Client: The target is hydroxysteroid 17-beta dehydrogenase 4, possibly just one domain of it, with this sequence: MKKQKYGRIIMTSSASGIYGNFGQANYSAAKLGLLGLANSLAIEGRKSNIHCNTIAPNAGSRMTQTVMPEDLVEALKPEYVAPLVLWLCHESCEENGGLFEVGAGWIGKLRWERTLGAIVRQKNHPMTPEAVKANWKKICDFENASKPQSIQGWSMVA

The starting design is a 64-residue minibinder: LRVLRFRIGGLRIIYFNSNGKVIVIVFASSDDDDDDDDDDYDEEDDAFMKAYEEAIKEYLERSQ

Predicted structure:
């Protein structure tokens, strides 16, 4: 009889890792690396009932020039983060490979967007920086952008 | 219920196992030099680790 498997893995990243922050290059790189690790583990564990999700604690607001220190402390208190961790670890939660911002009583899920893009090369011609510039508006246009969830989505663009 | 805490290659890990239900919480160290006492991120993560451990223990004990 096959042994039943169950696993829940939570990577604790940060808003600094997801978005970057002034003066935190090493910290941001380490924290963003956890997202890549979580995504790979989510794929590898899928068939074994092993889920891996990432959380990014965040102070939560677009703070103006006047930021009160107690507002920042309150936004990052563990009691505003732990309930999400528990839900993601619950056996009835189906989430796998997700990325969530959390703080100050707010929770949001993040995903990638990718523009429609442009094919810049011409057959039998060198691909040049000038051709990239000429197509730059189209390359950066998020109108009708896709929301890819895996590298397999790339093959559909080919 | 079994709980282990350890470090592997710049990661800090809390492992829980209750009758085959495995939960793993992972943090990253924010500095390479453990001797540097200006790494507030480890202290913040310590508060999260304690809160997560208490909450997860309670959940697993209630679920049997």
């Amino acid at each position: 009889m096959k042994k039943q498997k169950y696993g829940r893995i939570i990577m604790t990243s940060s808003a600094s890792g997801i978005y970057g922050n002034f003066g935190q290059a090493n910290y941001s790189a380490a924290k963003l690396g956890l997202l890549g690790l979580a995504n790979s583990l989510a794929i590898e564990g899928r068939k074994s009932n092993i889920h891996c999700n990432t959380i990014a604690p965040n102070a939560g607001s677009r703070m103006t020039q006047t930021v009160m220190p107690e507002d920042l402390v309150e936004a990052l208190k563990p009691e505003y983060v732990a309930p999400l961790v528990l839900w993601l670890c619950h056996e009835s939660c189906e989430e796998n490979g997700g990325l969530f911002e959390v703080g100050a009583g707010w929770i949001g899920k993040l995903r990638w967007e990718r523009t429609l893009g442009a094919i810049v090369r011409q057959k039998n011609h060198p691909m040049t920086p000038e051709a990239v510039k000429a197509n730059w508006k189209k390359i950066c246009d998020f109108e009708n952008a896709s929301k890819p969830q895996s590298i397999q989505g790339w093959s559909m663009v080919a | 219920l079994r709980v282990l805490r350890f470090r592997i290659g710049g990661l800090r890990i809390i492992y829980f196992n209750s009758n085959g239900k495995v939960i793993v919480i992972v943090f990253a160290s924010s500095d390479d030099d453990d001797d540097d006492d200006d790494d507030d991120y480890d202290e913040e993560d310590d508060a999260f680790m304690k809160a997560y451990e208490e909450a997860i223990k309670e959940y697993l004990e209630r679920s049997q």

How does it sit?

Consultant: Its third strand pairs with a target strand, binder V22, V24 and V26 making backbone hydrogen bonds along target Y6 to T12. The binder's helix lays F48, Y52 and Y59 across a largely nonpolar surface that includes target P57 and P78 to H90. Salt bridges join binder K21 to target E91 and binder D45 to target K31. All structures and binding effects here are computed, with no binder made or tested.

Client: Binder Y52, in the helix, rests against target V81, A82 and V85. What does Y52V do?

Consultant: It is predicted to be neutral, and Y52 stays. Valine only grazes target V85, and the salt bridge to target K31 goes, though binder A28 gains a backbone hydrogen bond to that residue. The contacts don't explain why so much loss is tolerated.

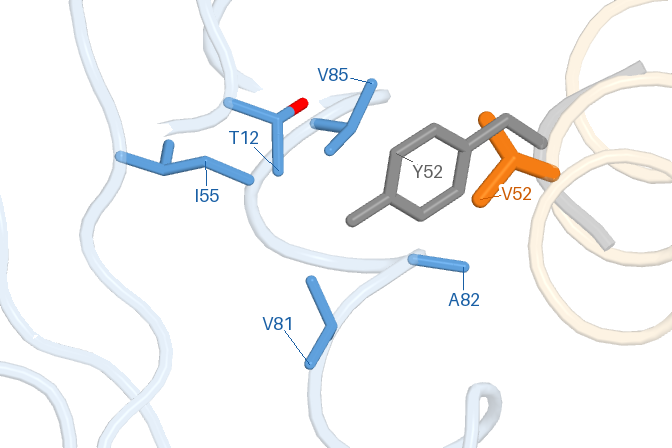
Y52V near target V81, A82 and V85, with the old side chain gray, the new one orange and target residues blue. The close-ups each come from a single predicted structure, whose polar contacts are dashed; the text counts only contacts that most of the models share.

Client: What about I25L, where the binder's third strand meets target I10?

Consultant: Predicted binding is improved, and this becomes the working design. Leucine keeps the I10 contact, while binder A28 loses target L34. Leucine's different branching may fit more comfortably, but no new contact accounts for the gain.

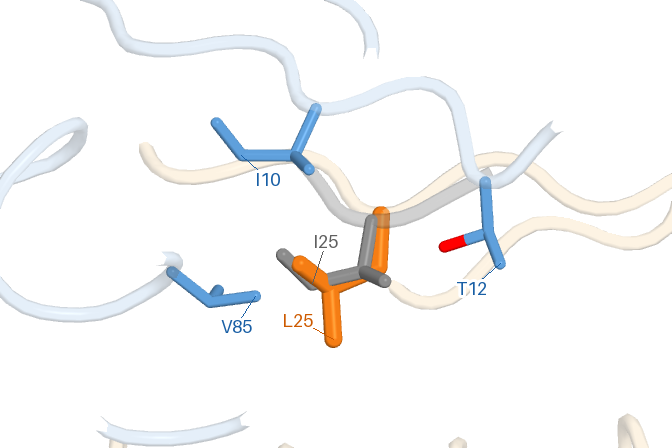
I25L beside target I10, T12 and V85.

Client: Its neighbor V24 hydrogen-bonds to target R8 and I10 and leans on I9. How does V24I fare?

Consultant: Predicted binding is unchanged, so valine stays. Isoleucine makes the same contacts, and the backbone bonds presumably have little use for an extra carbon.

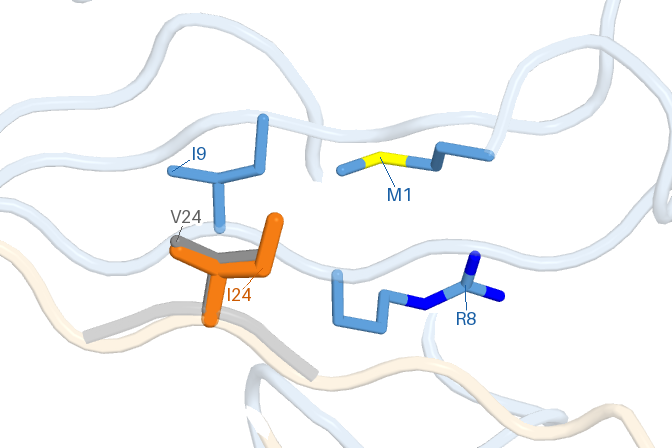
V24I with target M1, R8 and I9.

Client: In the binder's helix, A51 touches target P78. What happens with A51I?

Consultant: The variant ranks about level and is set aside. Isoleucine still meets only P78, so the added bulk seems to find no further partner.

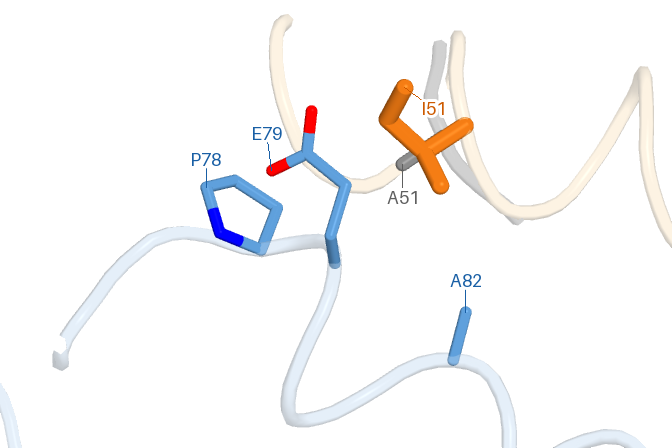
A51I near target P78, E79 and A82.

Client: Binder V22 pairs its backbone with target Y6 and R8. And V22L?

Consultant: That is predicted to be neutral and is not kept. Leucine preserves both pairings, as expected if this strand position works mainly through its backbone.

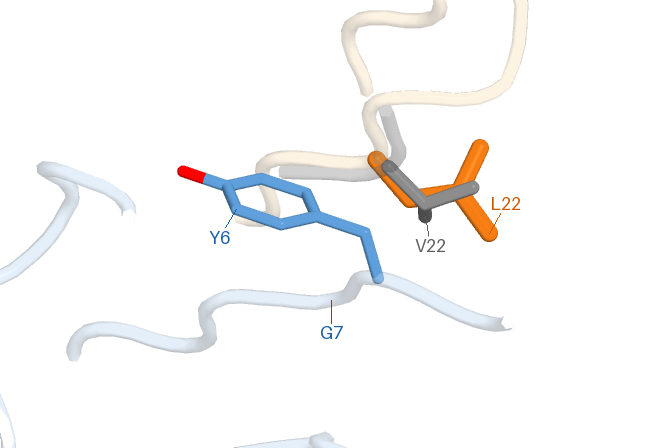
V22L beside target Y6 and G7.

Client: A47, in the binder's helix, just brushes target P78. What comes of A47R?

Consultant: Predicted binding is unchanged, and alanine remains. Arginine skims target L76 and P78 without forming a salt bridge, so its charge apparently goes unused.

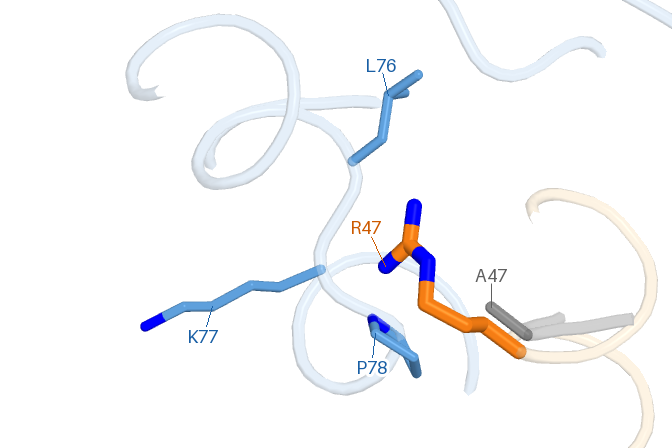
A47R near target L76, K77 and P78.

Client: Take I23W, Y41W, Y52I and Y59F together. Binder strand residue I23 contacts target C89. In the helix, Y41 meets target Y27, Y52 covers target I55, V81, A82 and V85, and Y59 lies on target L86 and H90.

Consultant: The variant ranks worse and is dropped. W23 gains hydrogen bonds to target Y6 and the C89 backbone, but W41 loses its hold, I52 trades target I55 and V85 for P78, and F59 leaves H90. The salt bridge to target K31 also goes. Losses along the helix may outweigh the gains, though no single change can be blamed.

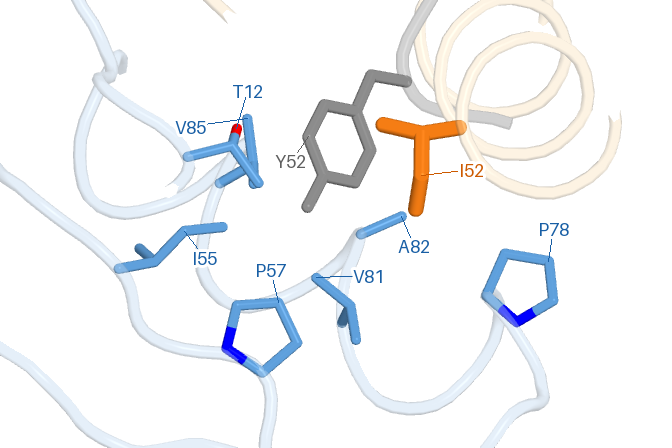
Y52I among target I55, P78, V81, A82 and V85.

Client: How about V26W, D45T, F48E and Y59H? Binder V26 pairs with target I10 and T12 and touches M11. Along the helix, D45 bridges to target K31, F48 sits on target P57, P78 and V81, and Y59 on target L86 and H90.

Consultant: Predicted binding is sharply reduced, and the set is discarded. No reliable bound arrangement emerges. Tryptophan could crowd the paired strands, and glutamate would put charge on a nonpolar patch, but their effects can't be separated from the others.

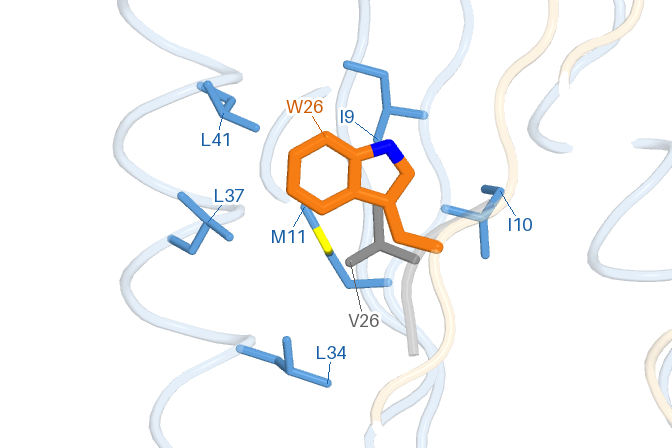
V26W with target I10, M11, L34 and L37.

Client: And Y59Q alone, replacing the binder ring that lies against target L86 and H90?

Consultant: It is predicted to be deleterious, so tyrosine stays. Glutamine keeps L86 but loses H90. Phenylalanine lost H90 too in the earlier combination, which suggests that tyrosine's full length, hydroxyl included, helps it reach.

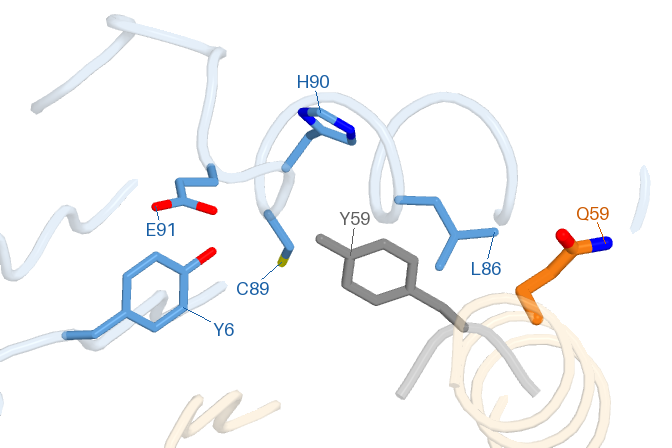
Y59Q near target L86, H90 and E91.

Client: Binder A28, in the third strand, touches target A30. What does A28L do?

Consultant: Predicted binding is unchanged, and the change is left out. Leucine adds target Y27 and K31, so there seems to be room here, but extra contact alone doesn't ensure a better ranking.

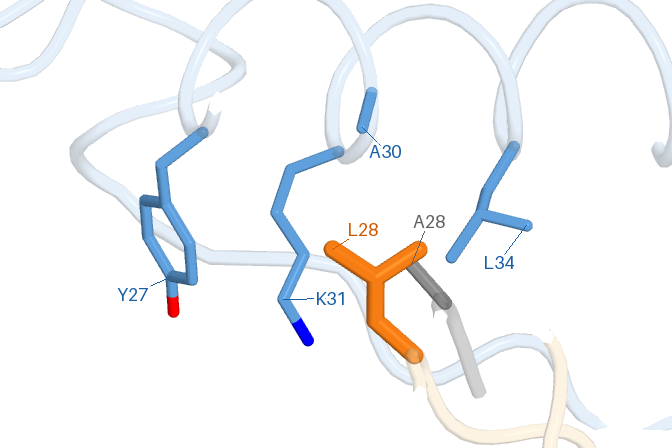
A28L with target Y27, A30, K31 and L34.

Client: Back to binder Y52, against target I55, V81, A82 and V85. What about Y52F?

Consultant: This ranks better and joins the working design. Phenylalanine keeps all those partners. Their side chains are nonpolar, so shedding the hydroxyl probably avoids burying a polar group. That could fit valine's neutral result too, since it removes the hydroxyl but also sacrifices the ring's coverage.

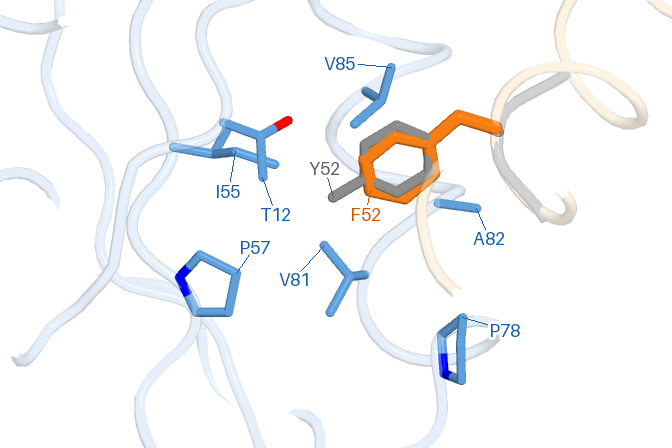
Y52F among target I55, V81, A82 and V85.

Client: Now consider V24I, S30F, D38S and A55V. Binder V24 pairs with target R8 and I10 and touches I9, and binder A55 meets target L86. Loop residue S30 and helix residue D38 have no lasting target partners.

Consultant: The combination is predicted to be beneficial, and all four changes are carried forward. F30 settles against target Y27, A30 and K31, and V55 contacts target A82 in place of L86. I24 keeps valine's contacts, while S38 stays clear of the target. The new aromatic contact is a plausible contributor, especially as V24I alone was neutral, but nothing isolates it.

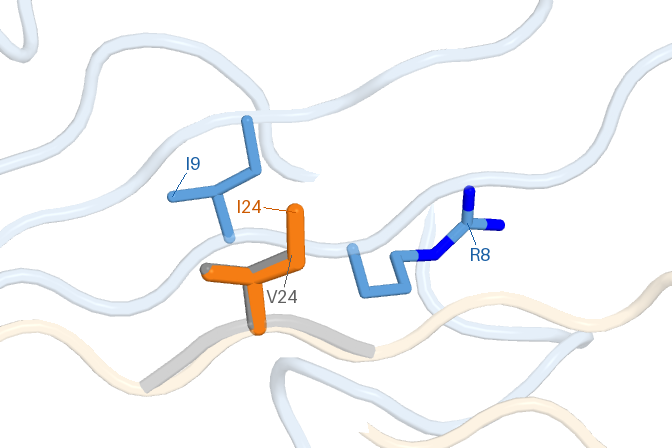
V24I beside target R8 and I9.

Client: What of I23V, F27V, E44Y and A47I? In the binder's strand, I23 touches target C89 and F27 target T12. In its helix, E44 grazes target Y27 and A47 target P78.

Consultant: The variant ranks far worse and is not adopted. Yet both valines keep their partners, I47 rests on P78, and Y44 reaches target L72, V73 and L76 while hydrogen-bonding to the P69 and V73 backbone. The contacts don't explain the drop. Smaller strand residues might weaken the binder's own core, but that is conjecture.

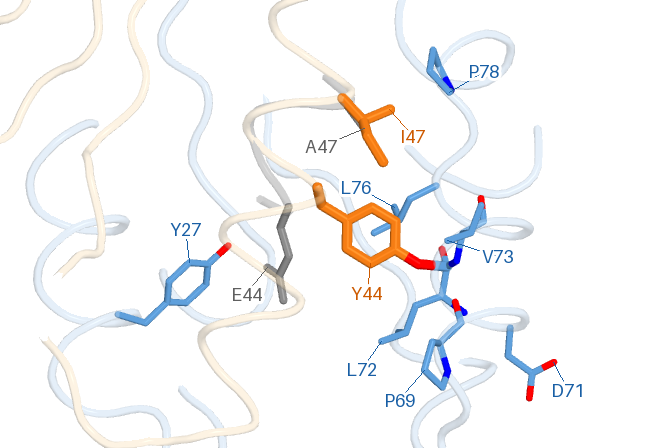
E44Y and A47I near target P69, L72, V73, L76 and P78.

Client: K21, in the binder's third strand, lies against target Y6 and forms the salt bridge with E91. How does K21L do?

Consultant: Predicted binding is reduced, so lysine is retained. Leucine still touches Y6 but cannot pair with a charge. A hydrogen bond that the working design makes from binder Y59 to the E91 backbone also disappears. Losing both links to E91 is the likely cost.

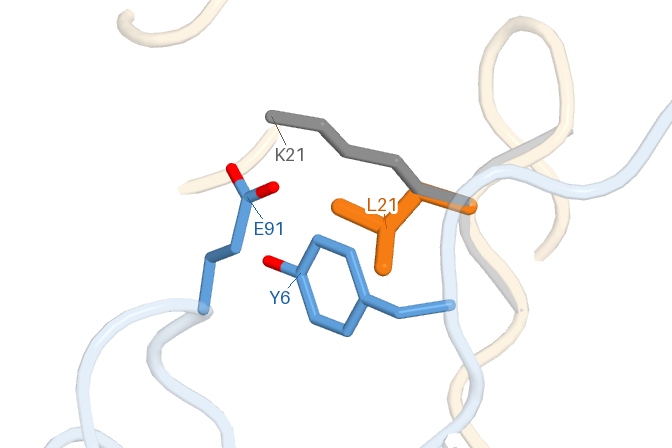
K21L with target Y6 and E91.

Client: And L11I, L25K, E44K and F48G together? Binder L11, in the second strand, brushes target L34 and L37, and L25 contacts target I10. E44 skims target Y27, and F48 covers target P57, P78 and V81.

Consultant: That is predicted to be strongly deleterious, with no dependable placement on the target, and none of it is kept. Glycine removes a large ring and can destabilize a helix, while K25 brings charge to a nonpolar contact. Either could matter, as could the other changes.

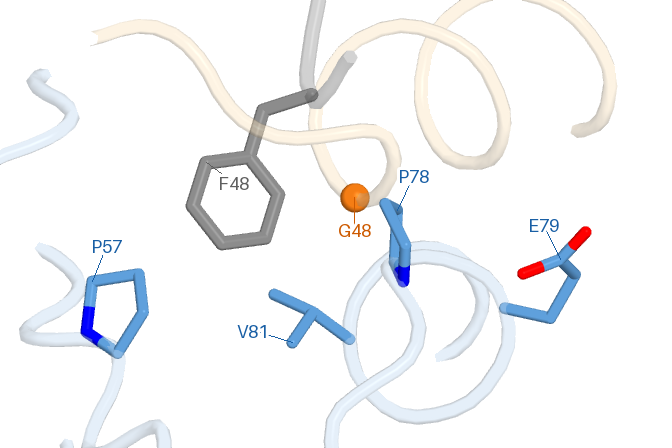
F48G, with the variant laid onto the earlier design's pose, near target P57, P78 and V81.

Client: What if the only change is F48W, on that same patch of target P57, P78 and V81?

Consultant: It ranks worse, and phenylalanine stays. Tryptophan touches the same residues, and binder A51 comes against target P78. The larger ring may fit less well, though the contacts show no clear cause.

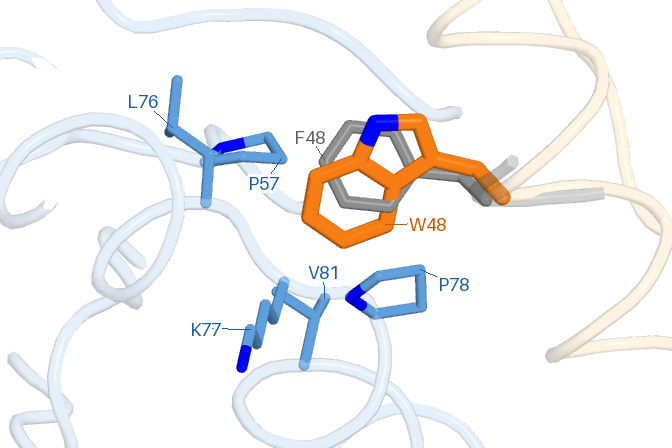
F48W among target P57, P78 and V81.

Client: E43, in the binder's helix, makes no sustained contact with the target. What does E43A do?

Consultant: Predicted binding is unchanged, and glutamate stays. Alanine makes no contact either, so the position probably contributes little to the interface.

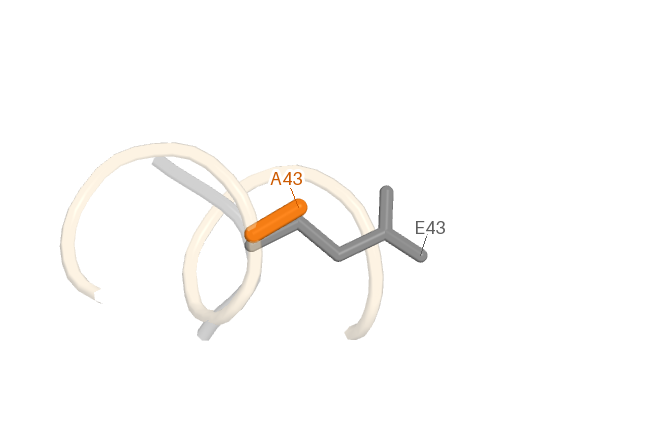
E43A, with no target residue close enough to be drawn.

Client: Which design comes out best overall?

Consultant: The one carrying V24I, I25L, S30F, D38S, Y52F and A55V. It ranks far better than the start, with a confidently predicted interface: LRVLRFRIGGLRIIYFNSNGKVIILVFASFDDDDDDDSDDYDEEDDAFMKAFEEVIKEYLERSQ

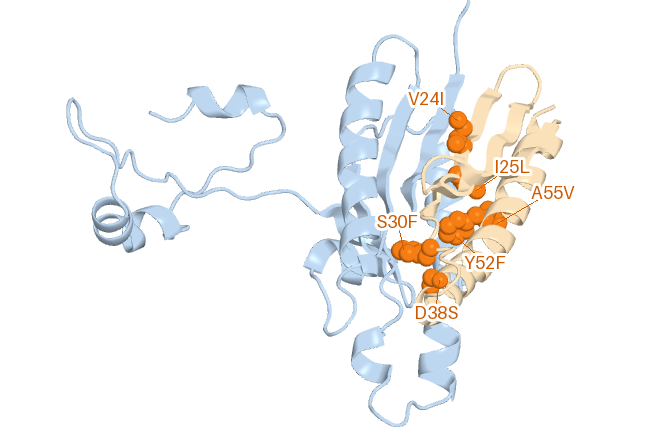
The whole final complex, with the target pale blue, the binder pale orange and side chains that differ from the start as orange spheres.

Client: So what does this target want from a binder?

Consultant: The predictions favor a strand that pairs with target Y6 to T12 through binder positions 22, 24 and 26, with leucine at 25 against target I10. On the binder's helix, they favor phenylalanine at 48 and 52 over the nonpolar surface from target P57 and P78 to V85. Lysine at 21 and tyrosine at 59 hold the region around target H90 and E91. Binder F30 and D45 meet target K31 in the best design, though neither has its effect isolated.

The predictions argue against tryptophan at 48, glutamine at 59 and giving up the salt bridge from 21. Charge or glycine at the nonpolar contacts also looks risky, on evidence from combined changes only. Simply enlarging binder positions 22, 24, 28, 47 or 51 brings no predicted gain.